Client: The target is acylphosphatase: MVAYRVFLSGIVQGVGFRAYTKTLAESYGLDGWVRNMPDGRVEVFVQGDKDTVWDFFKKLSEGPPLSKVELMEIRKEVIRDEERGFSVRY

The starting binder is a nanobody, numbered sequentially along its chain: QVQLVESGGGSVQAGGSLRLSCAASGNTDTILLVGWFRQAPGKEREGVAALITFDGSTYYADSVKGRFTVSLDNAKNTVYLQMNSLKPEDTALYYCAASHSLHMGRELKPGSYEYWGQGTQVTVSA

Here is the predicted structure of the unmutated complex.
Amino acid sequence: MVAYRVFLSGIVQGVGFRAYTKTLAESYGLDGWVRNMPDGRVEVFVQGDKDTVWDFFKKLSEGPPLSKVELMEIRKEVIRDEERGFSVRY
Amino acid sequence: QVQLVESGGGSVQAGGSLRLSCAASGNTDTILLVGWFRQAPGKEREGVAALITFDGSTYYADSVKGRFTVSLDNAKNTVYLQMNSLKPEDTALYYCAASHSLHMGRELKPGSYEYWGQGTQVTVSA
């Protein structure tokens, strides 16, 4: 079990990125959330099995068709037992 | 913080091989990008090879493509550069580099990297 905070920059808002991320995370059975940041980035909190999370990063970095991920940054986080399922936050 | 220590440099004749190693320690489980750079006297530091940790994608300078191979051993937190068919123009100080960030399309640019080793010398004689 690992947890990460992920920050994505580029053409990532207004292109269906949050919906893409939610669907992707659910297909992997990962818990967390995704939101648009005021500075134009997308922020993800994700937790689950390490190998599963790293497969998720691969797909996350590709993004939906109209997107262009230019920068991906990650930070380690503490597991949050209260975070269940995967949601979009505003 | 991440510390990087290179080893495996040395002198070889043209046509020879060397394997460079880079041992990583510290906060290594959040590294997204690793790479090898080189700098010959009087020249700018140039990207040689890079690897994205979560998918294994590799990138190479045209001058080394087909001769050099970058790889990662996650169990040992060690990055390798296998250098085959070495040429005198490969003579340089070789650096290992790593980053918690991934700049797409800029994997061979020094500005994409946060942590640097001290370098290991490779000398290729005719």

Where do they meet?

Consultant: The target offers helical residues K50, W54, F57, K58 and S61, beside strand residues Y4, V69 to I74, and K76. All structures and binding changes here are computed from modelled interfaces, not measured.

Client: What does H103→G/M104→I do in the binder's CDR3?

Consultant: H103 rests against target L71, while M104 contacts V69 and E70 and hydrogen-bonds to E70, backbone to backbone. The candidate is a poorer predicted binder. The bond survives, but glycine only grazes the strand and isoleucine packs against V69 alone, so reduced packing is the likely cost.

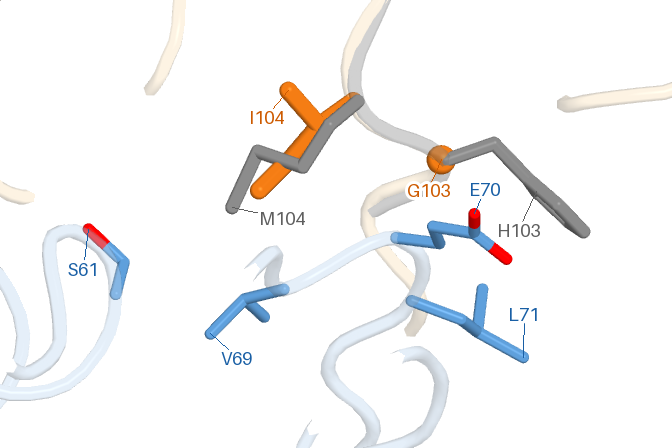
H103→G/M104→I near target S61, V69, E70 and L71, with old side chains gray, new ones orange and target residues blue. In every panel, a dashed line is a polar contact in that particular model; the description keeps to bonds found in a majority of the models.

Client: And V34→A/S101→A?

Consultant: V34 in CDR1 has no lasting target contact, and S101 in CDR3 brushes target L71, M72 and E73. Predicted affinity is about the same, so neither substitution is kept. The alanines leave those contacts unchanged, suggesting neither original side chain contributes much.

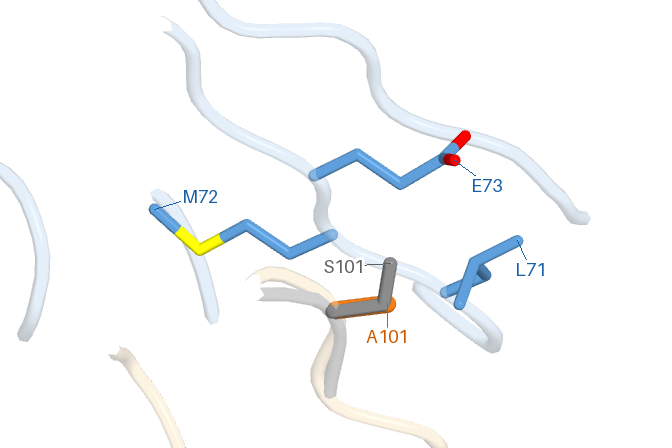
S101→A beside target L71, M72 and E73.

Client: What about T53→G in CDR2?

Consultant: T53 leans on the target's W54. The modelled interface improves, making this the best design so far. Glycine hardly reaches W54, so contacts don't explain the gain; the loop may settle more easily.

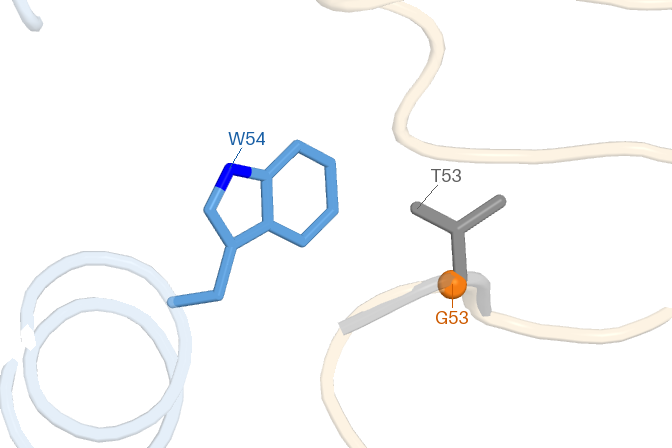
T53→G near target W54.

Client: Then I31→M in CDR1?

Consultant: I31 only skims target W54. This is a better predicted binder, and M31 is carried forward with G53. Methionine is just as peripheral, and binder T30 loses contact with target Y4, leaving the reason unclear.

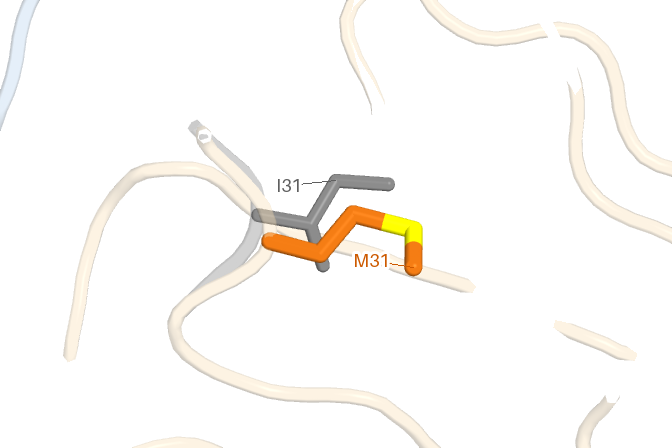
I31→M, with no target residue close enough to be drawn.

Client: How does M104→Y fare?

Consultant: M104 lies against target V69 and E70. Predicted affinity hardly moves, and methionine stays. Tyrosine retains those contacts and the backbone bond and adds a hydrogen bond to target S61, perhaps offset by binder T30 leaving target I74.

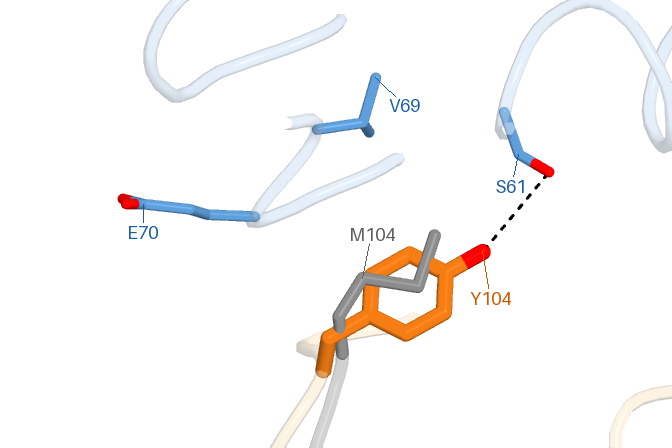
M104→Y among target S61, V69 and E70.

Client: What happens with F54→Q in the binder's CDR2?

Consultant: The binder's F54 sits against the target's helical W54, F57, K58 and S61. The modelled interface deteriorates sharply. Glutamine keeps only W54, the pose shifts, and CDR1 loses contacts with target Y4, I74 and K76. A polar amide probably cannot replace a ring on this largely nonpolar patch.

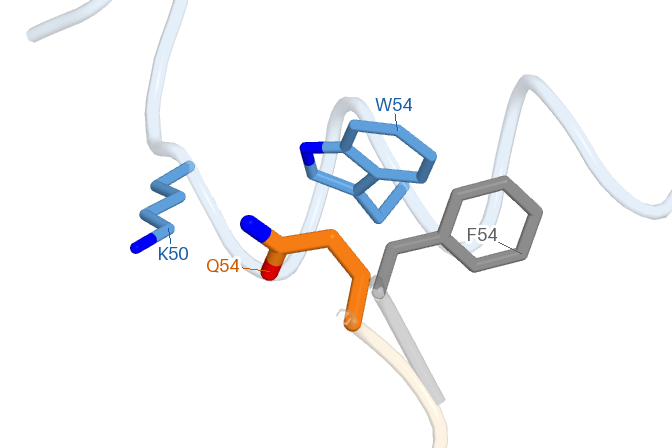
F54→Q near target K50 and W54, with the old binder laid onto the new pose.

Client: And D55→G/S101→D?

Consultant: D55 in CDR2 packs against target K58, and S101 lightly touches the strand. Predicted affinity is much lower. Glycine nearly loses K58, while D101 reaches target R75 and the K76 backbone. Hydrogen bonds from binder D29 to target Y4 and binder H100 to target I74 disappear. CDR3 may be displaced along the strand, though either substitution could be responsible.

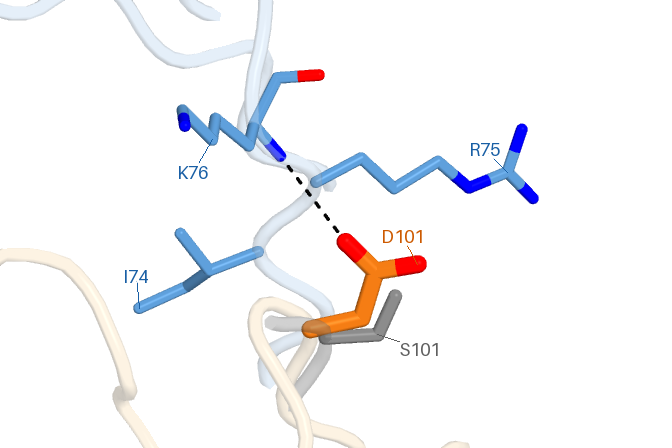
S101→D near target I74, R75 and K76, with the old binder laid onto the new pose.

Client: What does L32→R do in CDR1?

Consultant: L32 nestles against target W54, M72 and I74, between helix and strand. The candidate is a far poorer predicted binder. It has no reliable pose, plausibly because a charged group is costly to bury among these hydrophobic residues.

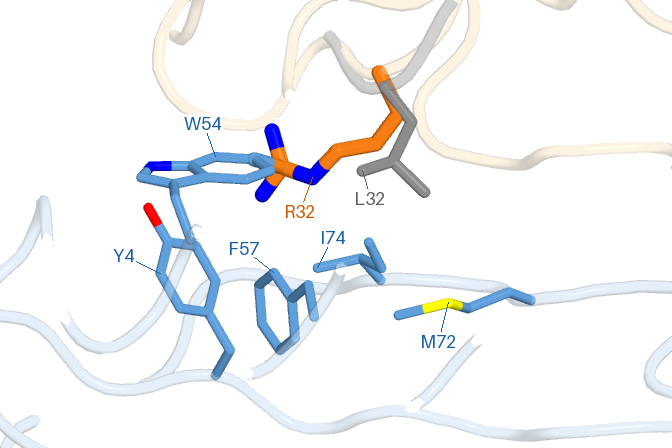
L32→R with target Y4, W54, F57, M72 and I74.

Client: And L32→K?

Consultant: It replaces the same leucine against target W54, M72 and I74. Predicted affinity drops steeply. The binder's placement is again uncertain, suggesting that long, positively charged side chains suit this spot badly.

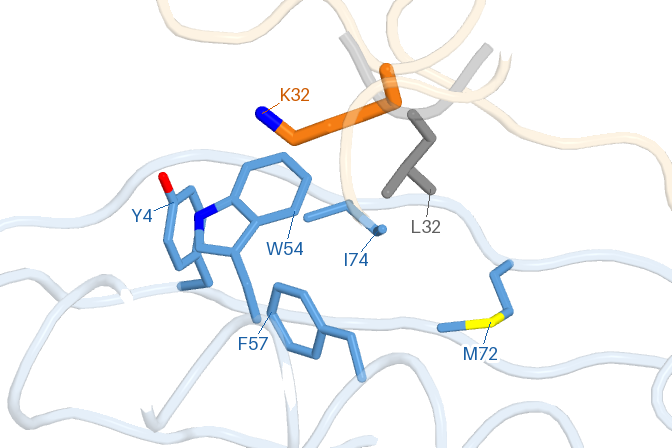
L32→K with target Y4, W54, F57, M72 and I74.

Client: What about D29→F/L102→W?

Consultant: D29 in CDR1 forms a salt bridge with target K76 and a backbone hydrogen bond to Y4. L102 in CDR3 pairs with the backbone of target M72. The modelled interface deteriorates. W102 preserves that pairing, but F29 has no stable contact, and binder L32 leaves target W54 and M72. New contacts from binder T28 and T30 apparently don't compensate, though the substitutions' effects can't be separated.

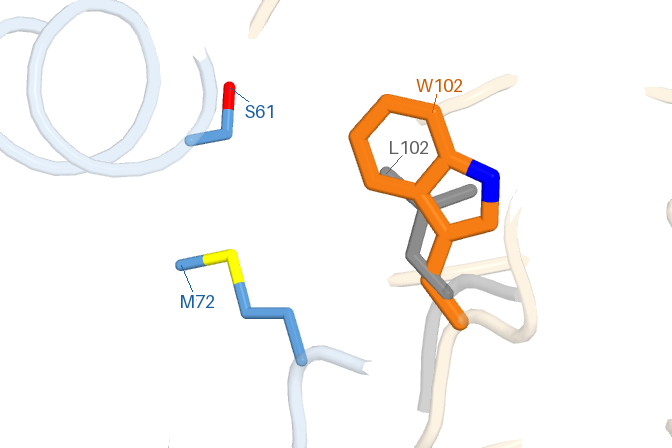
L102→W near target S61 and M72.

Client: How does the binder's F54→L compare?

Consultant: The phenylalanine covers target W54, F57, K58 and S61. Leucine makes a much poorer predicted binder. It holds W54 and F57 but misses the rest, and target Y4 loses its bond to binder D29 while gaining contact with T30. Hydrophobicity alone seems insufficient without the broad, flat ring.

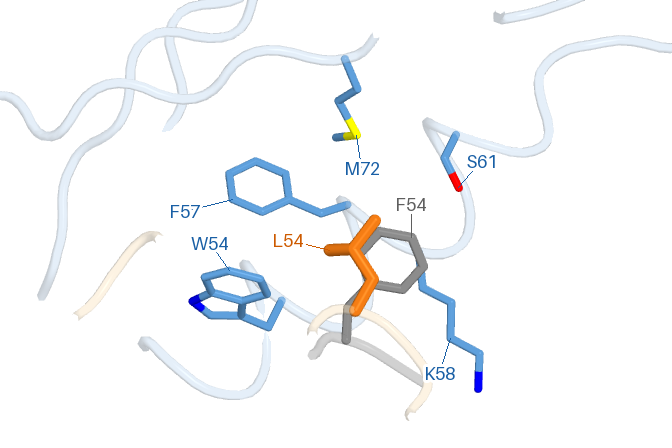
F54→L against target W54, F57, K58, S61 and M72.

Client: And M31→F/D55→E?

Consultant: M31 grazes target W54, and D55 lies against target K58. Predicted affinity is lower. Both replacements keep similar contacts; binder F54 gains target M72, while binder D29 stops packing against target K76. This candidate alone cannot show which substitution matters.

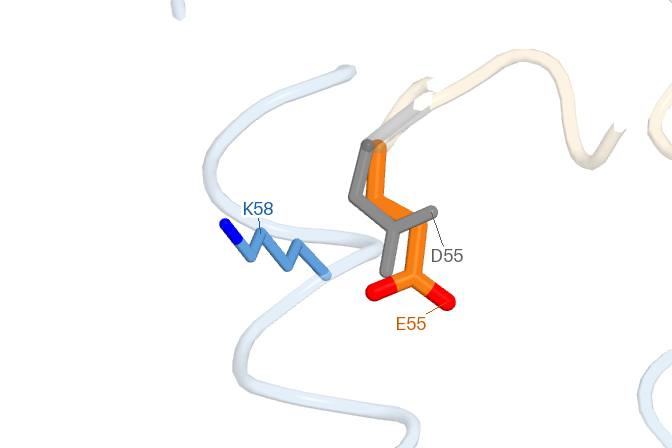
D55→E beside target K58.

Client: What about D55→E alone?

Consultant: That changes only the aspartate against target K58. The result is a poorer predicted binder, so it could account for the preceding loss. Glutamate keeps the charge and contact, and binder F54 again gains target M72. Contacts offer no explanation, though the longer, more flexible side chain may fit less well.

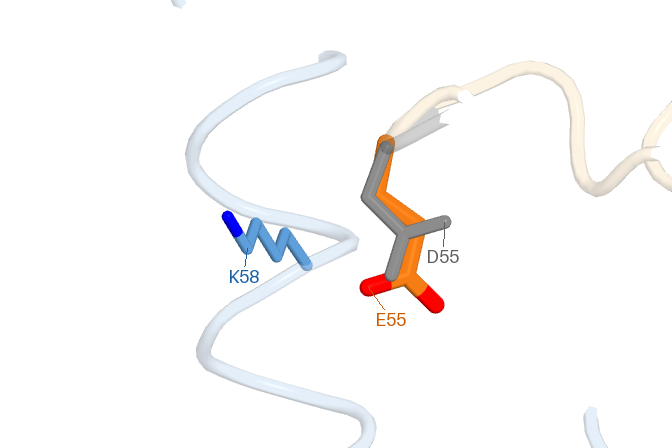
D55→E as a single substitution, beside target K58.

Client: And S101→L?

Consultant: S101 makes only glancing contact with target L71, M72 and E73. The modelled interface deteriorates greatly. Yet leucine packs against L71 and E73, and binder H100 gains a hydrogen bond to E73. The added contacts don't explain the loss; bulk may strain the loop where it pairs with the strand.

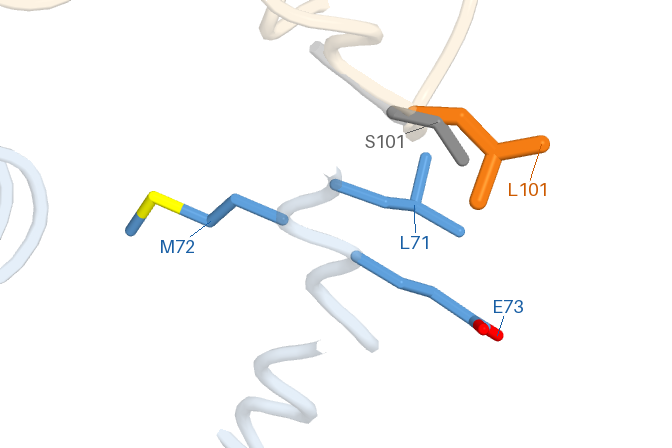
S101→L beside target L71, M72 and E73.

Client: What does H103→R/M104→W do?

Consultant: H103 contacts target L71, and M104 contacts V69 and E70. Predicted affinity is higher, and this becomes the best design so far. Arginine retains L71, while tryptophan keeps the backbone bond and spreads across target S61 and V69 to M72, although binder T30 loses target I74. The broad indole plausibly helps, but neither substitution is tested alone.

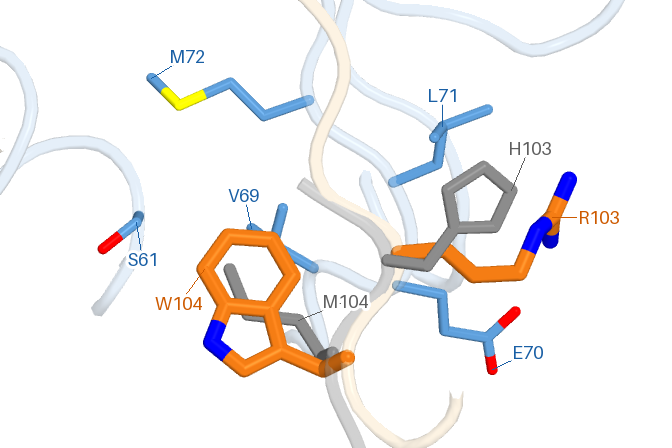
H103→R/M104→W against target S61, V69, E70, L71 and M72.

Client: And D29→S/S101→G?

Consultant: D29 bonds to target Y4 and pairs its charge with K76, while S101 skims the strand. This candidate is a poorer predicted binder. Serine keeps the Y4 bond but loses K76, and glycine no longer brushes L71. The missing salt bridge is a plausible cause, as is a looser CDR3.

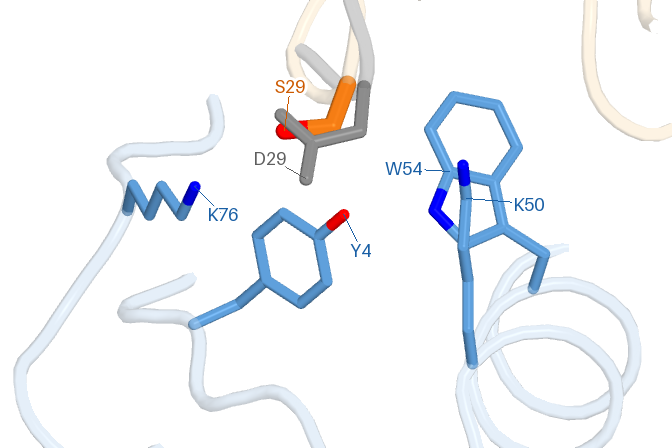
D29→S near target Y4, K50, W54 and K76.

Client: Which design is best overall?

Consultant: The one carrying I31→M/T53→G/H103→R/M104→W, a far better predicted binder than the start, with a confidently modelled interface: QVQLVESGGGSVQAGGSLRLSCAASGNTDTMLLVGWFRQAPGKEREGVAALIGFDGSTYYADSVKGRFTVSLDNAKNTVYLQMNSLKPEDTALYYCAASHSLRWGRELKPGSYEYWGQGTQVTVSA

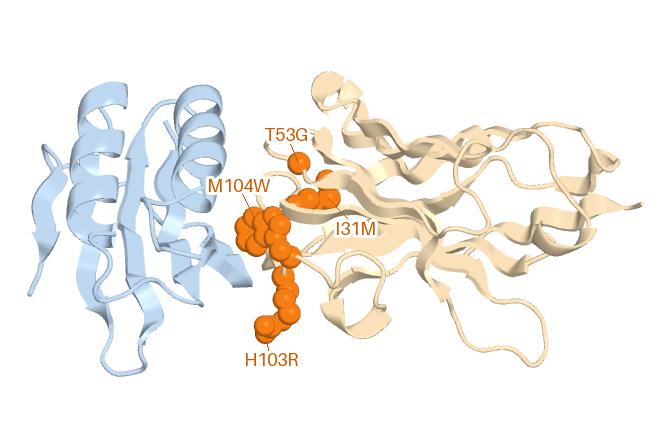
The final complex, with the target pale blue, the binder pale orange and side chains that differ from the start as orange spheres.

Client: So what does this target want from a binder?

Consultant: The predictions favor hydrophobic packing across helix and strand: binder L32 against target W54, M72 and I74, and the binder's aromatic F54 against target W54, F57, K58 and M72. Binder H100, L102 and W104 hold the strand through backbone hydrogen bonds to I74, M72 and E70, with the broad W104 ring, accompanied by R103, covering neighboring surface.

At the edges, they favor aspartate at binder 55 beside target K58 and, less certainly, at 29 opposite K76. They also prefer glycine at 53, methionine at 31, and serine or alanine at 101.

They argue against positive charge at binder 32, glutamine or leucine at 54, glutamate at 55 and bulk at 101, even where it adds contacts.